Student: The target is the ribosomal protein S18 acetylase RimI-like enzyme from Amaricoccus: MQNGNSAVVRPARREEAADLARLGDMAGHGLPSYFWRHTAEPGQNPMEIGIARAIRDDADFSWRNAAVAEVDGRVAAAVVSYAIGDEPEPLDELGPIMRTLQSLENRALGSHYVNVLAVYPEFRRRGLGRALLEEAERRAGPRRLSLIVEDTNTAARRLYDAFGFRVAAEVPMVKEDWKSDANAWILMERPVSRDFQTAPGGTTL

The starting antibody Fv, with its heavy chain (HC) and light chain (LC) each numbered sequentially, is: VH: EVQLVESGGGLVKPGGSLKLSCAASGFTENILHMSWVRQSPEKRLEWVAEVRLLLEKAYYPDTLTGRFTISRDNAKNTLYLEMTSLRSEDTAMYYCASEDDSGTYWGQGTLVTVSA VL: DIVMTQSPSSLAVSVGEKVTMSCRSSQSLRYVLSKKYYLAWFQQKPGQSPKMLIYWAKNRASGVPDRFTGSGSGTDFTLTISSVQAEDLAVYYCKQSLKFPTFGGGTKLEIK

This is the structural model for those sequences.
Amino acid sequence: MQNGNSAVVRPARREEAADLARLGDMAGHGLPSYFWRHTAEPGQNPMEIGIARAIRDDADFSWRNAAVAEVDGRVAAAVVSYAIGDEPEPLDELGPIMRTLQSLENRALGSHYVNVLAVYPEFRRRGLGRALLEEAERRAGPRRLSLIVEDTNTAARRLYDAFGFRVAAEVPMVKEDWKSDANAWILMERPVSRDFQTAPGGTTL
Amino acid sequence: EVQLVESGGGLVKPGGSLKLSCAASGFTENILHMSWVRQSPEKRLEWVAEVRLLLEKAYYPDTLTGRFTISRDNAKNTLYLEMTSLRSEDTAMYYCASEDDSGTYWGQGTLVTVSA
Amino acid sequence: DIVMTQSPSSLAVSVGEKVTMSCRSSQSLRYVLSKKYYLAWFQQKPGQSPKMLIYWAKNRASGVPDRFTGSGSGTDFTLTISSVQAEDLAVYYCKQSLKFPTFGGGTKLEIK
């Protein structure tokens, strides 16, 4: 009985950029689309901004850095993840919302950062979030994992706790006119397994 | 290697029309968008039309909307710019350009001269 | 539209000299979600089409010599040629692509 209900985790395709933009906006609880409206030209759908970013090979938020869970030929969920470098990004040019997020990212230098993890509502509660975190872990290699989550996103936080993430930092959320019920951004990190660090030819890289 | 070859330029009277072509070759499947950019005799560069290939949408500056139409023929891998109601200020070298993962590529241009 | 202003409009230098030219935008070119400045520099030699030198304000395109350096942030950007060569005779343009593209008016570099 796996026909029609089997999930396949695979690299994203460039043609799936629209799904990546939608799932990215979902993971960010509308913060991406809030900013897309600032960038869009008159008459341009803000979603086109997100798609144009996801199509590129040369960006962090990109189909190149994404994996999807496919169910019945449809994209059901996605993860976007990538390495954060060793130097903090400057904060002084950023608007208030992004300054707080960047301050947390700057505390996760050298990690493999999970930027997007989201599941379309009709595919939730099937373990797809965990399966995509396992893929992000595989891509991280020797790096610890990191992510930022809203304090009120209790379902995501339970998943992350179960996967071994621990709170590393938090900052009060700045919203301006973006609508959110959350009060804080929470940086969570998952340490590198000791098997990854200690066993030549072991079960890890 | 990406190669872009424009054609269809020439001398036309004000109010006239021209259709420019850009034959494209050497692309991988990574093309993000294709565009027309013109350069005036004063060497000012101006974007005049763009197709975003994955979105299958065309975009124009407000000042040119309604007079210029970009289109493509996927089977021939050819981009077109149809220009109508031409004015003397449309006199320019018209370049076809494309962007993919590795950069922006320009053709050699085709000259359009609008003169009585 | 994002207005791009380049200065100076022209300059003349000798081979081996350092050259700096400026590009300013009417608004920040940083895409808020990607940390990238969507600013590129192009070189147009006499009789040729433009060629990309720099993308994302600071990244050299493939095959571009090390003497070309892009810098800047926000609304203020600079192209530097550390030691000008005879073949660098060209007009240099900046272009933004945060929104629909617009170009600066160019800086003409002449070799004495």
């Amino acid at each position: 009985m796996q026909n029609g209900n089997s999930a396949v985790v695979r690299p994203a395709r460039r043609e799936e950029a629209a799904d990546l933009a939608r799932l990215g906006d979902m993971a960010g609880h509308g913060l991406p689309s809030y900013f897309w409206r600032h960038t869009a030209e008159p008459g341009q759908n803000p979603m086109e901004i997100g798609i144009a970013r996801a199509i590129r090979d040369d960006a962090d938020f990109s189909w190149r850095n994404a994996a999807v869970a496919e169910v019945d030929g449809r994209v059901a969920a996605a993860v976007v993840s990538y390495a954060i470098g060793d130097e903090p990004e400057p904060l002084d040019e950023l608007g208030p919302i992004m300054r707080t997020l960047q301050s947390l990212e700057n505390r996760a230098l050298g990690s493999h950062y999970v930027n997007v993890l989201a599941v379309y509502p009709e595919f939730r509660r099937r373990g797809l979030g965990r399966a995509l975190l396992e893929e992000a872990e595989r891509r991280a290699g020797p790096r610890r994992l990191s992510l930022i989550v809203e304090d009120t996103n209790t379902a995501a936080r339970r998943l992350y706790d179960a996967f071994g993430f621990r709170v590393a930092a938090e900052v009060p959320m700045v919203k301006e006119d973006w609508k959110s019920d959350a009060n804080a951004w929470i940086l969570m990190e998952r340490p590198v397994s000791r098997d990854f660090q200690t066993a030549p030819g072991g079960t890890t890289l | 290697e990406v190669q872009l070859v424009e054609s269809g330029g020439g001398l036309v009277k004000p109010g006239g029309s021209l259709k420019l072509s850009c034959a494209a070759s050497g692309f991988t499947e990574n093309i993000l968008h294709m565009s027309w950019v013109r350069q005036s005799p004063e060497k000012r560069l101006e974007w005049v039309a763009e197709v975003r290939l994955l979105l299958e949408k065309a975009y124009y500056p407000d000042t040119l909307t309604g007079r210029f139409t970009i289109s493509r023929d996927n089977a021939k891998n050819t981009l077109y710019l149809e220009m109508t109601s031409l004015r003397s200020e449309d006199t320019a070298m018209y370049y076809c350009a494309s962007e993919d993962d590795s950069g922006t590529y320009w053709g050699q241009g085709t000259l359009v001269t609008v003169s009585a | 539209d994002i207005v791009m202003t380049q200065s100076p409009s022209s300059l003349a230098v000798s081979v081996g000299e350092k050259v700096t030219m400026s590009c300013r935008s009417s608004q920040s070119l940083r895409y808020v979600l990607s940390k990238k400045y969507y600013l590129a520099w192009f070189q147009q030699k006499p009789g040729q089409s433009p060629k990309m030198l720099i993308y994302w304000a600071k990244n050299r395109a493939s095959g571009v010599p090390d003497r070309f350096t892009g810098s800047g942030s926000g609304t203020d950007f600079t192209l530097t040629i550390s030691s000008v060569q005879a073949e660098d005779l060209a007009v240099y343009y900046c272009k933004q692509s945060l929104k629909f593209p617009t170009f600066g008016g160019g800086t003409k570099l002449e070799i004495k």

Tutor: Nothing here has been made or measured; every structure and binding effect is a prediction.

Student: Should LC K99R be avoided?

Tutor: Yes, predicted binding drops. LC K99, in CDR-L3, packs against the target's E41. Arginine keeps the positive charge, but its broad, flat tip may fit less well. The mutant has no reliable pose, so that is only an inference.

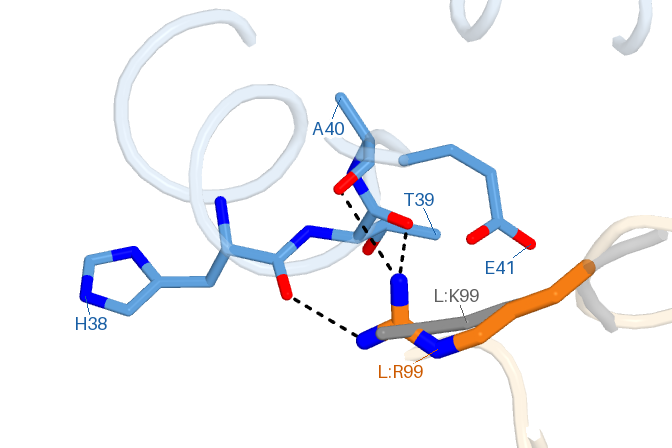
LC K99R beside target H38, T39, A40 and E41, with the old side chain gray, the new one orange and the target's residues blue. The close-ups each come from a single predicted structure, whose polar contacts are dashed; the text follows the consensus of the predictions, so the two can differ.

Student: Is the LC Y37R mutant predicted to bind the target more strongly?

Tutor: No, it appears to bind more weakly. LC Y37, in CDR-L1, hydrogen-bonds to the target's E93. Arginine could in principle pair with that glutamate, but no dependable pose emerges. Perhaps the rigid ring positions its hydroxyl in a way a flexible chain cannot copy.

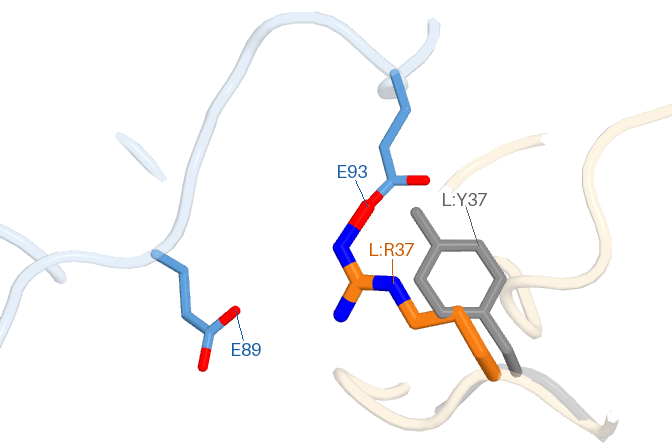
LC Y37R with target E89 and E93.

Student: Would HC Y59I be a gain or a loss for binding?

Tutor: A predicted loss. HC Y59, in CDR-H2, hydrogen-bonds to the target's E48. The mutant's placement is uncertain, but isoleucine has no polar group to offer that carboxylate, which is a likely cost.

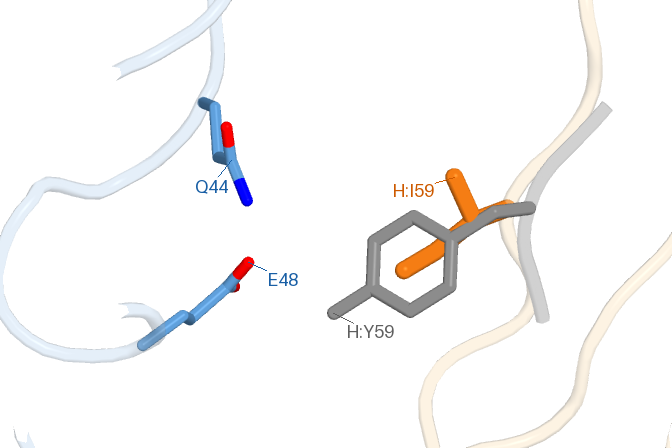
HC Y59I with target Q44 and E48.

Student: What verdict would you give LC L33I?

Tutor: Unfavourable; predicted binding goes down. LC L33, in CDR-L1, rests on a hydrophobic patch formed by the target's P32, F35 and W36. Isoleucine is just as greasy but branches nearer the backbone, so it may cover the patch poorly. The modelled complex is too uncertain to confirm this.

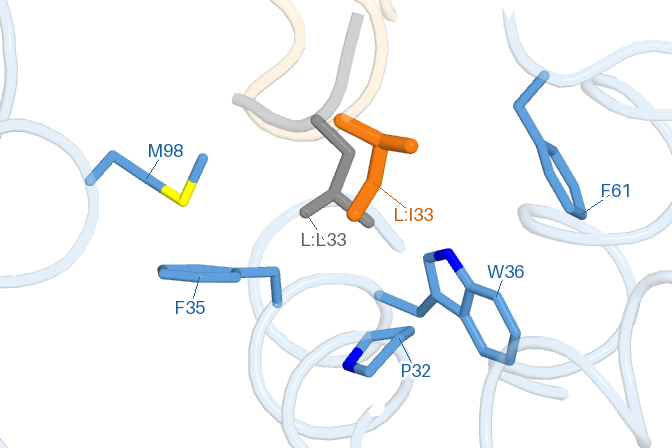
LC L33I laid onto the template's pose, with target P32, F35, W36, F61 and M98.

Student: How does HC Y59K alter the way the binder recognises the target?

Tutor: Recognition is predicted to worsen, and the pose is unresolved. Lysine, unlike isoleucine, could bond to the target's E48, yet it does not substitute for tyrosine either. Together these mutants suggest that the ring and its hydroxyl matter more than charge.

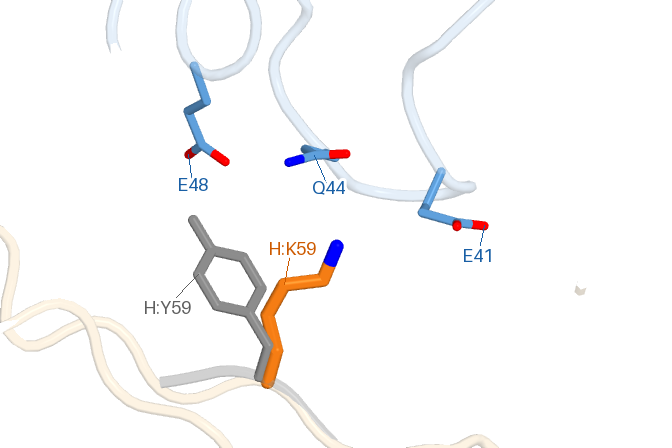
HC Y59K laid onto the template's pose, with target E41, Q44 and E48.

Student: Should HC L55V/LC K35N be avoided?

Tutor: Yes, computed binding falls. HC L55, in CDR-H2, packs against the target's E48 and I51. LC K35, in CDR-L1, packs on and hydrogen-bonds to target Q102, and forms a salt bridge with E105. Both replacements shorten the side chain, and asparagine also removes the charge. With paired changes and no trustworthy pose, neither can be singled out.

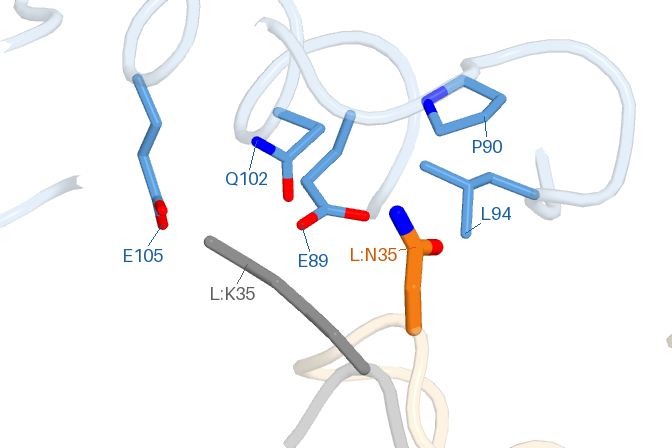
LC K35N laid onto the template's pose, with target E89, P90, L94, Q102 and E105.

Student: Is LC F100Y predicted to bind more strongly?

Tutor: No, it appears weaker. LC F100, in CDR-L3, packs on the target's E41 and hydrogen-bonds to it through the backbone. Tyrosine only adds a hydroxyl and could keep both contacts, so they do not explain the drop, and the mutant cannot be placed with confidence.

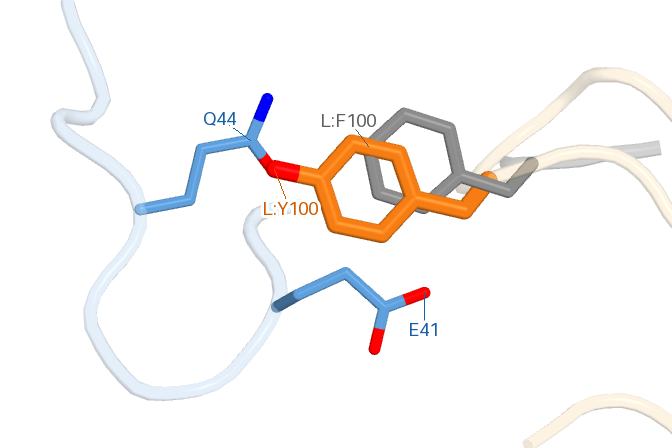
LC F100Y with target E41 and Q44.

Student: Would LC K99L be a gain or a loss?

Tutor: A large predicted loss, with no credible pose. Leucine puts a branched, uncharged group where lysine lies against the target's E41. Since arginine costs less, positive charge probably helps here, while lysine's slender shape may suit the site best.

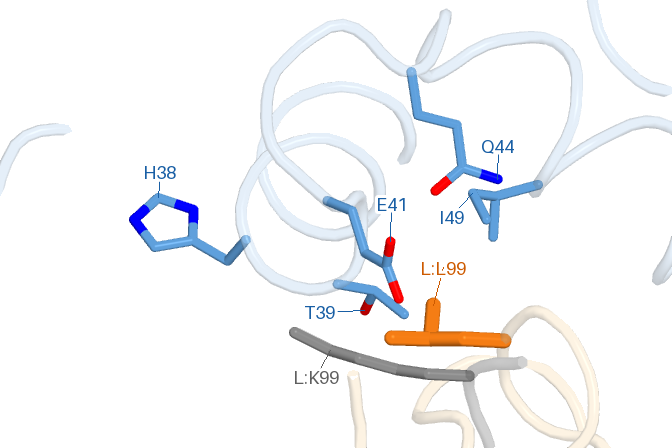
LC K99L with target H38, T39, E41, Q44 and I49.

Student: What is your verdict on HC L55D?

Tutor: Unfavourable; modelled binding declines. Leucine's packing partners are the target's E48 and I51. Aspartate would bring a negative charge up to the glutamate and offer the isoleucine little hydrophobic surface. That is a plausible reason, though the mutant's pose is in doubt.

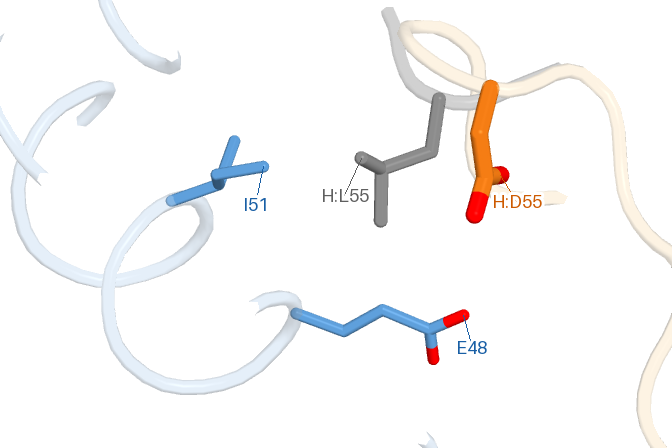
HC L55D laid onto the template's pose, with target E48 and I51.

Student: How does LC L33F alter recognition?

Tutor: Predicted recognition improves greatly, and this mutant becomes the template. Like leucine, phenylalanine packs on the target's P32 and F35, but it trades W36 for M98. Its broad ring seems to fill this patch better than either leucine or isoleucine. Nearby, LC K36 gains a hydrogen bond to the backbone of target D58, and LC Y38 gains one to target R53, while LC K35 stops packing on target Q102.

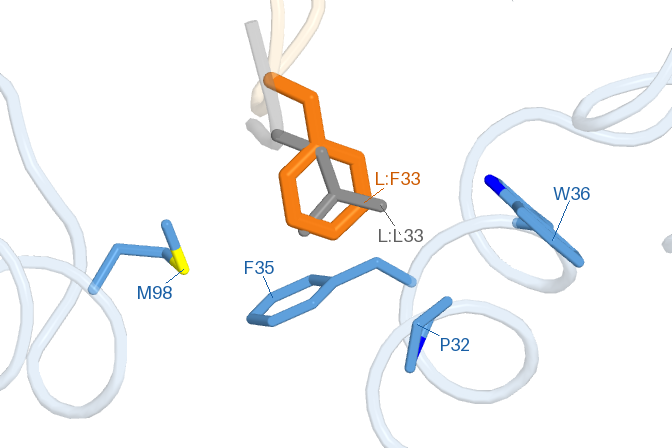
LC L33F with target P32, F35, W36 and M98.

Student: Should LC R30T be avoided?

Tutor: Yes, predicted binding drops sharply. In the template, LC R30 of CDR-L1 forms a salt bridge with the target's E93. Threonine is short and neutral, so it cannot make that pairing. This may explain the loss, although the mutant lacks a reliable pose.

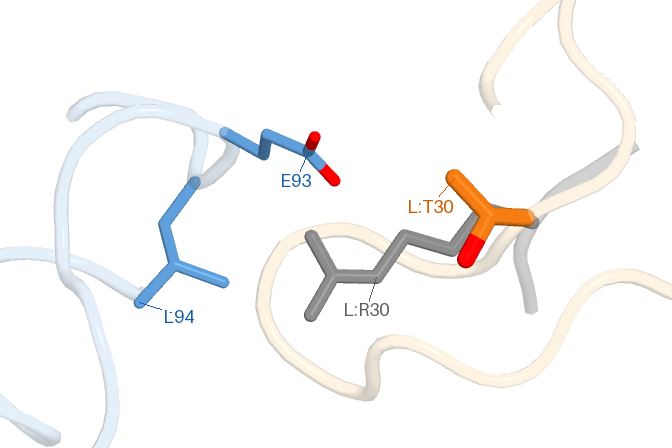
LC R30T laid onto the template's pose, with target E93 and L94.

Student: Is LC F33W/K36R predicted to bind more strongly?

Tutor: No, it appears to bind more weakly. Tryptophan keeps phenylalanine's contacts with the target's P32, F35 and M98 and adds L31. Arginine keeps the hydrogen bond to the backbone of target D58. Elsewhere, HC Y59 gains packing on target E48 and the LC L98 backbone bonds to target R53, but LC Y38 loses its hydrogen bond to that arginine. The larger side chains may shift the loop, but these contacts do not clearly explain the result or assign it to either replacement.

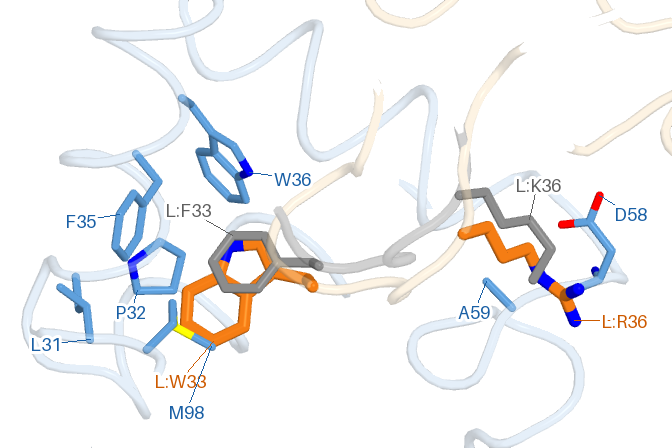
LC F33W/K36R with target L31, P32, F35, W36, D58, A59 and M98.

Student: Would HC L55A/LC Y31L be a gain or a loss?

Tutor: A large predicted loss. In the template, HC L55 packs on the target's I51, while LC Y31, in CDR-L1, hydrogen-bonds to target W36 and packs on I49 and R53. Alanine gives up most of leucine's bulk, and leucine lacks tyrosine's ring and hydroxyl. Either could be responsible, and no convincing pose is available to judge from.

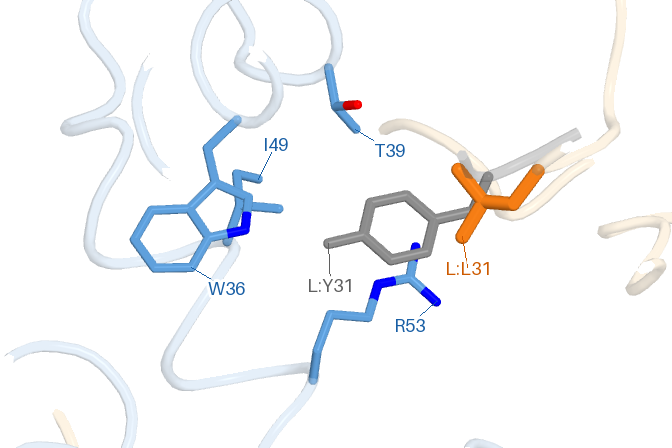
LC Y31L laid onto the template's pose, with target W36, T39, I49 and R53.

Student: What verdict would you give HC N30D/LC Y38D?

Tutor: Favourable; predicted binding goes up, and both replacements join LC F33 in the template. In CDR-H1, HC N30 makes a backbone hydrogen bond with the target's R14, whereas aspartate packs against it and forms a salt bridge. In CDR-L1, LC Y38 packs on target R53 and hydrogen-bonds to R53 and D58; aspartate exchanges all that for a salt bridge with R53.

Target R14 also gains packing from HC L32 and a salt bridge from HC D101, but loses backbone hydrogen bonds with HC E29 and I31. HC Y59 gains packing on target E48, and LC K35 loses its bond to target Q102. Pairing acids with these arginines seems to outweigh the losses, though the credit cannot be divided.

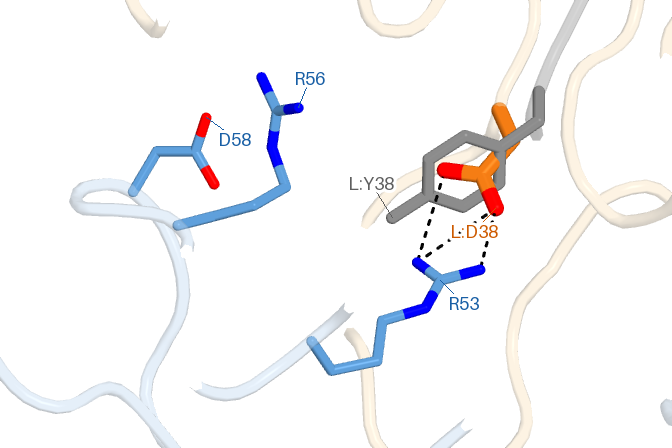
LC Y38D with target R53, R56 and D58.

Student: How does LC Y31D alter recognition?

Tutor: Predicted recognition worsens greatly. Aspartate still packs on the target's R53 and forms salt bridges with R53 and R56, but tyrosine's hydrogen bond to W36 and packing on W36 and I49 disappear. LC D38 also loses its bridge to target R53, LC F33 leaves target M98, and LC K35 leaves target E89. New packing by LC R30, S34 and W56 evidently does not compensate. The tyrosine probably anchors the loop, and the new acid may merely compete with LC D38.

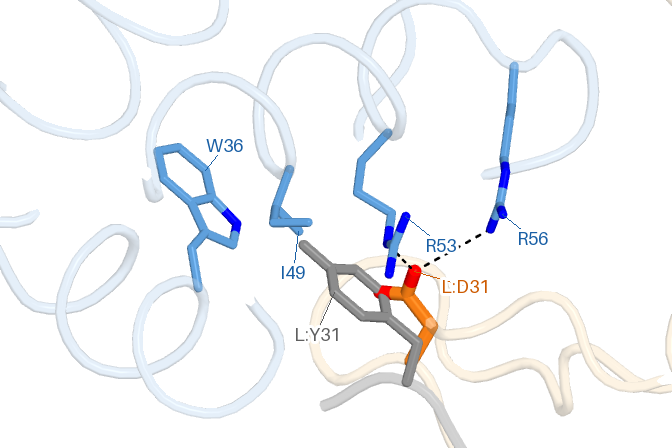
LC Y31D with target W36, I49, R53 and R56.

Student: Should HC R52H be avoided?

Tutor: No, it boosts predicted binding and is carried forward. In CDR-H2, arginine only grazes the target's Q44, E48 and A52, and histidine only grazes A52 and I55. Elsewhere, LC R30 gains packing on target L94. A smaller, mostly neutral side chain may be easier to accommodate, but such faint contacts do not really explain the gain.

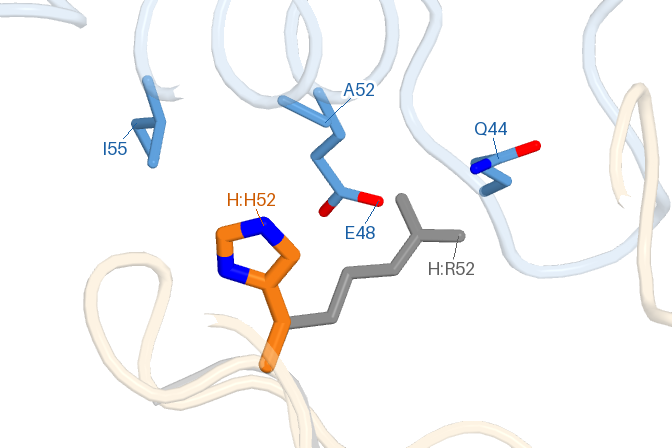
HC R52H with target Q44, E48, A52 and I55.

Student: Which design is best overall?

Tutor: The one carrying HC N30D/R52H and LC L33F/Y38D. It is predicted to bind far better than the starting antibody, with a confidently modelled interface. Its sequence is: VH: EVQLVESGGGLVKPGGSLKLSCAASGFTEDILHMSWVRQSPEKRLEWVAEVHLLLEKAYYPDTLTGRFTISRDNAKNTLYLEMTSLRSEDTAMYYCASEDDSGTYWGQGTLVTVSA VL: DIVMTQSPSSLAVSVGEKVTMSCRSSQSLRYVFSKKYDLAWFQQKPGQSPKMLIYWAKNRASGVPDRFTGSGSGTDFTLTISSVQAEDLAVYYCKQSLKFPTFGGGTKLEIK

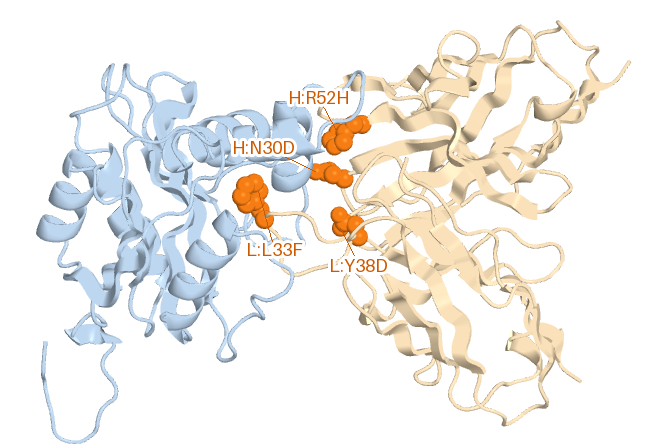
The whole final complex, with the target pale blue, the binder pale orange and the side chains that differ from the start as orange spheres.

Student: What does this target want from a binder?

Tutor: The predictions favour an aromatic core in CDR-L1: phenylalanine at LC 33 against the target's P32, F35 and M98, and tyrosine at LC 31 against target W36, I49 and R53. Around that core, they favour aspartates at HC 30 and LC 38, assessed only together, facing target R14 and R53.

The target's glutamates prefer particular shapes: tyrosine at HC 59 for E48, tyrosine at LC 37 for E93, and lysine at LC 99 with phenylalanine at LC 100 for E41. The predictions also favour arginine at LC 30 near target E93 and L94, leucine at HC 55 on target I51, and histidine over arginine at HC 52. HC K57, HC E99 and LC K35 form salt bridges with target E48, R56 and E105 respectively, though their individual worth is unknown.

They argue against putting an acid at HC 55, removing the positive charge at LC 30 or LC 99, and assuming that a similar or larger side chain is safe. They also argue against trading the tyrosines at LC 31, LC 37 or HC 59 for a charged residue, even when an opposite charge lies close by on the target.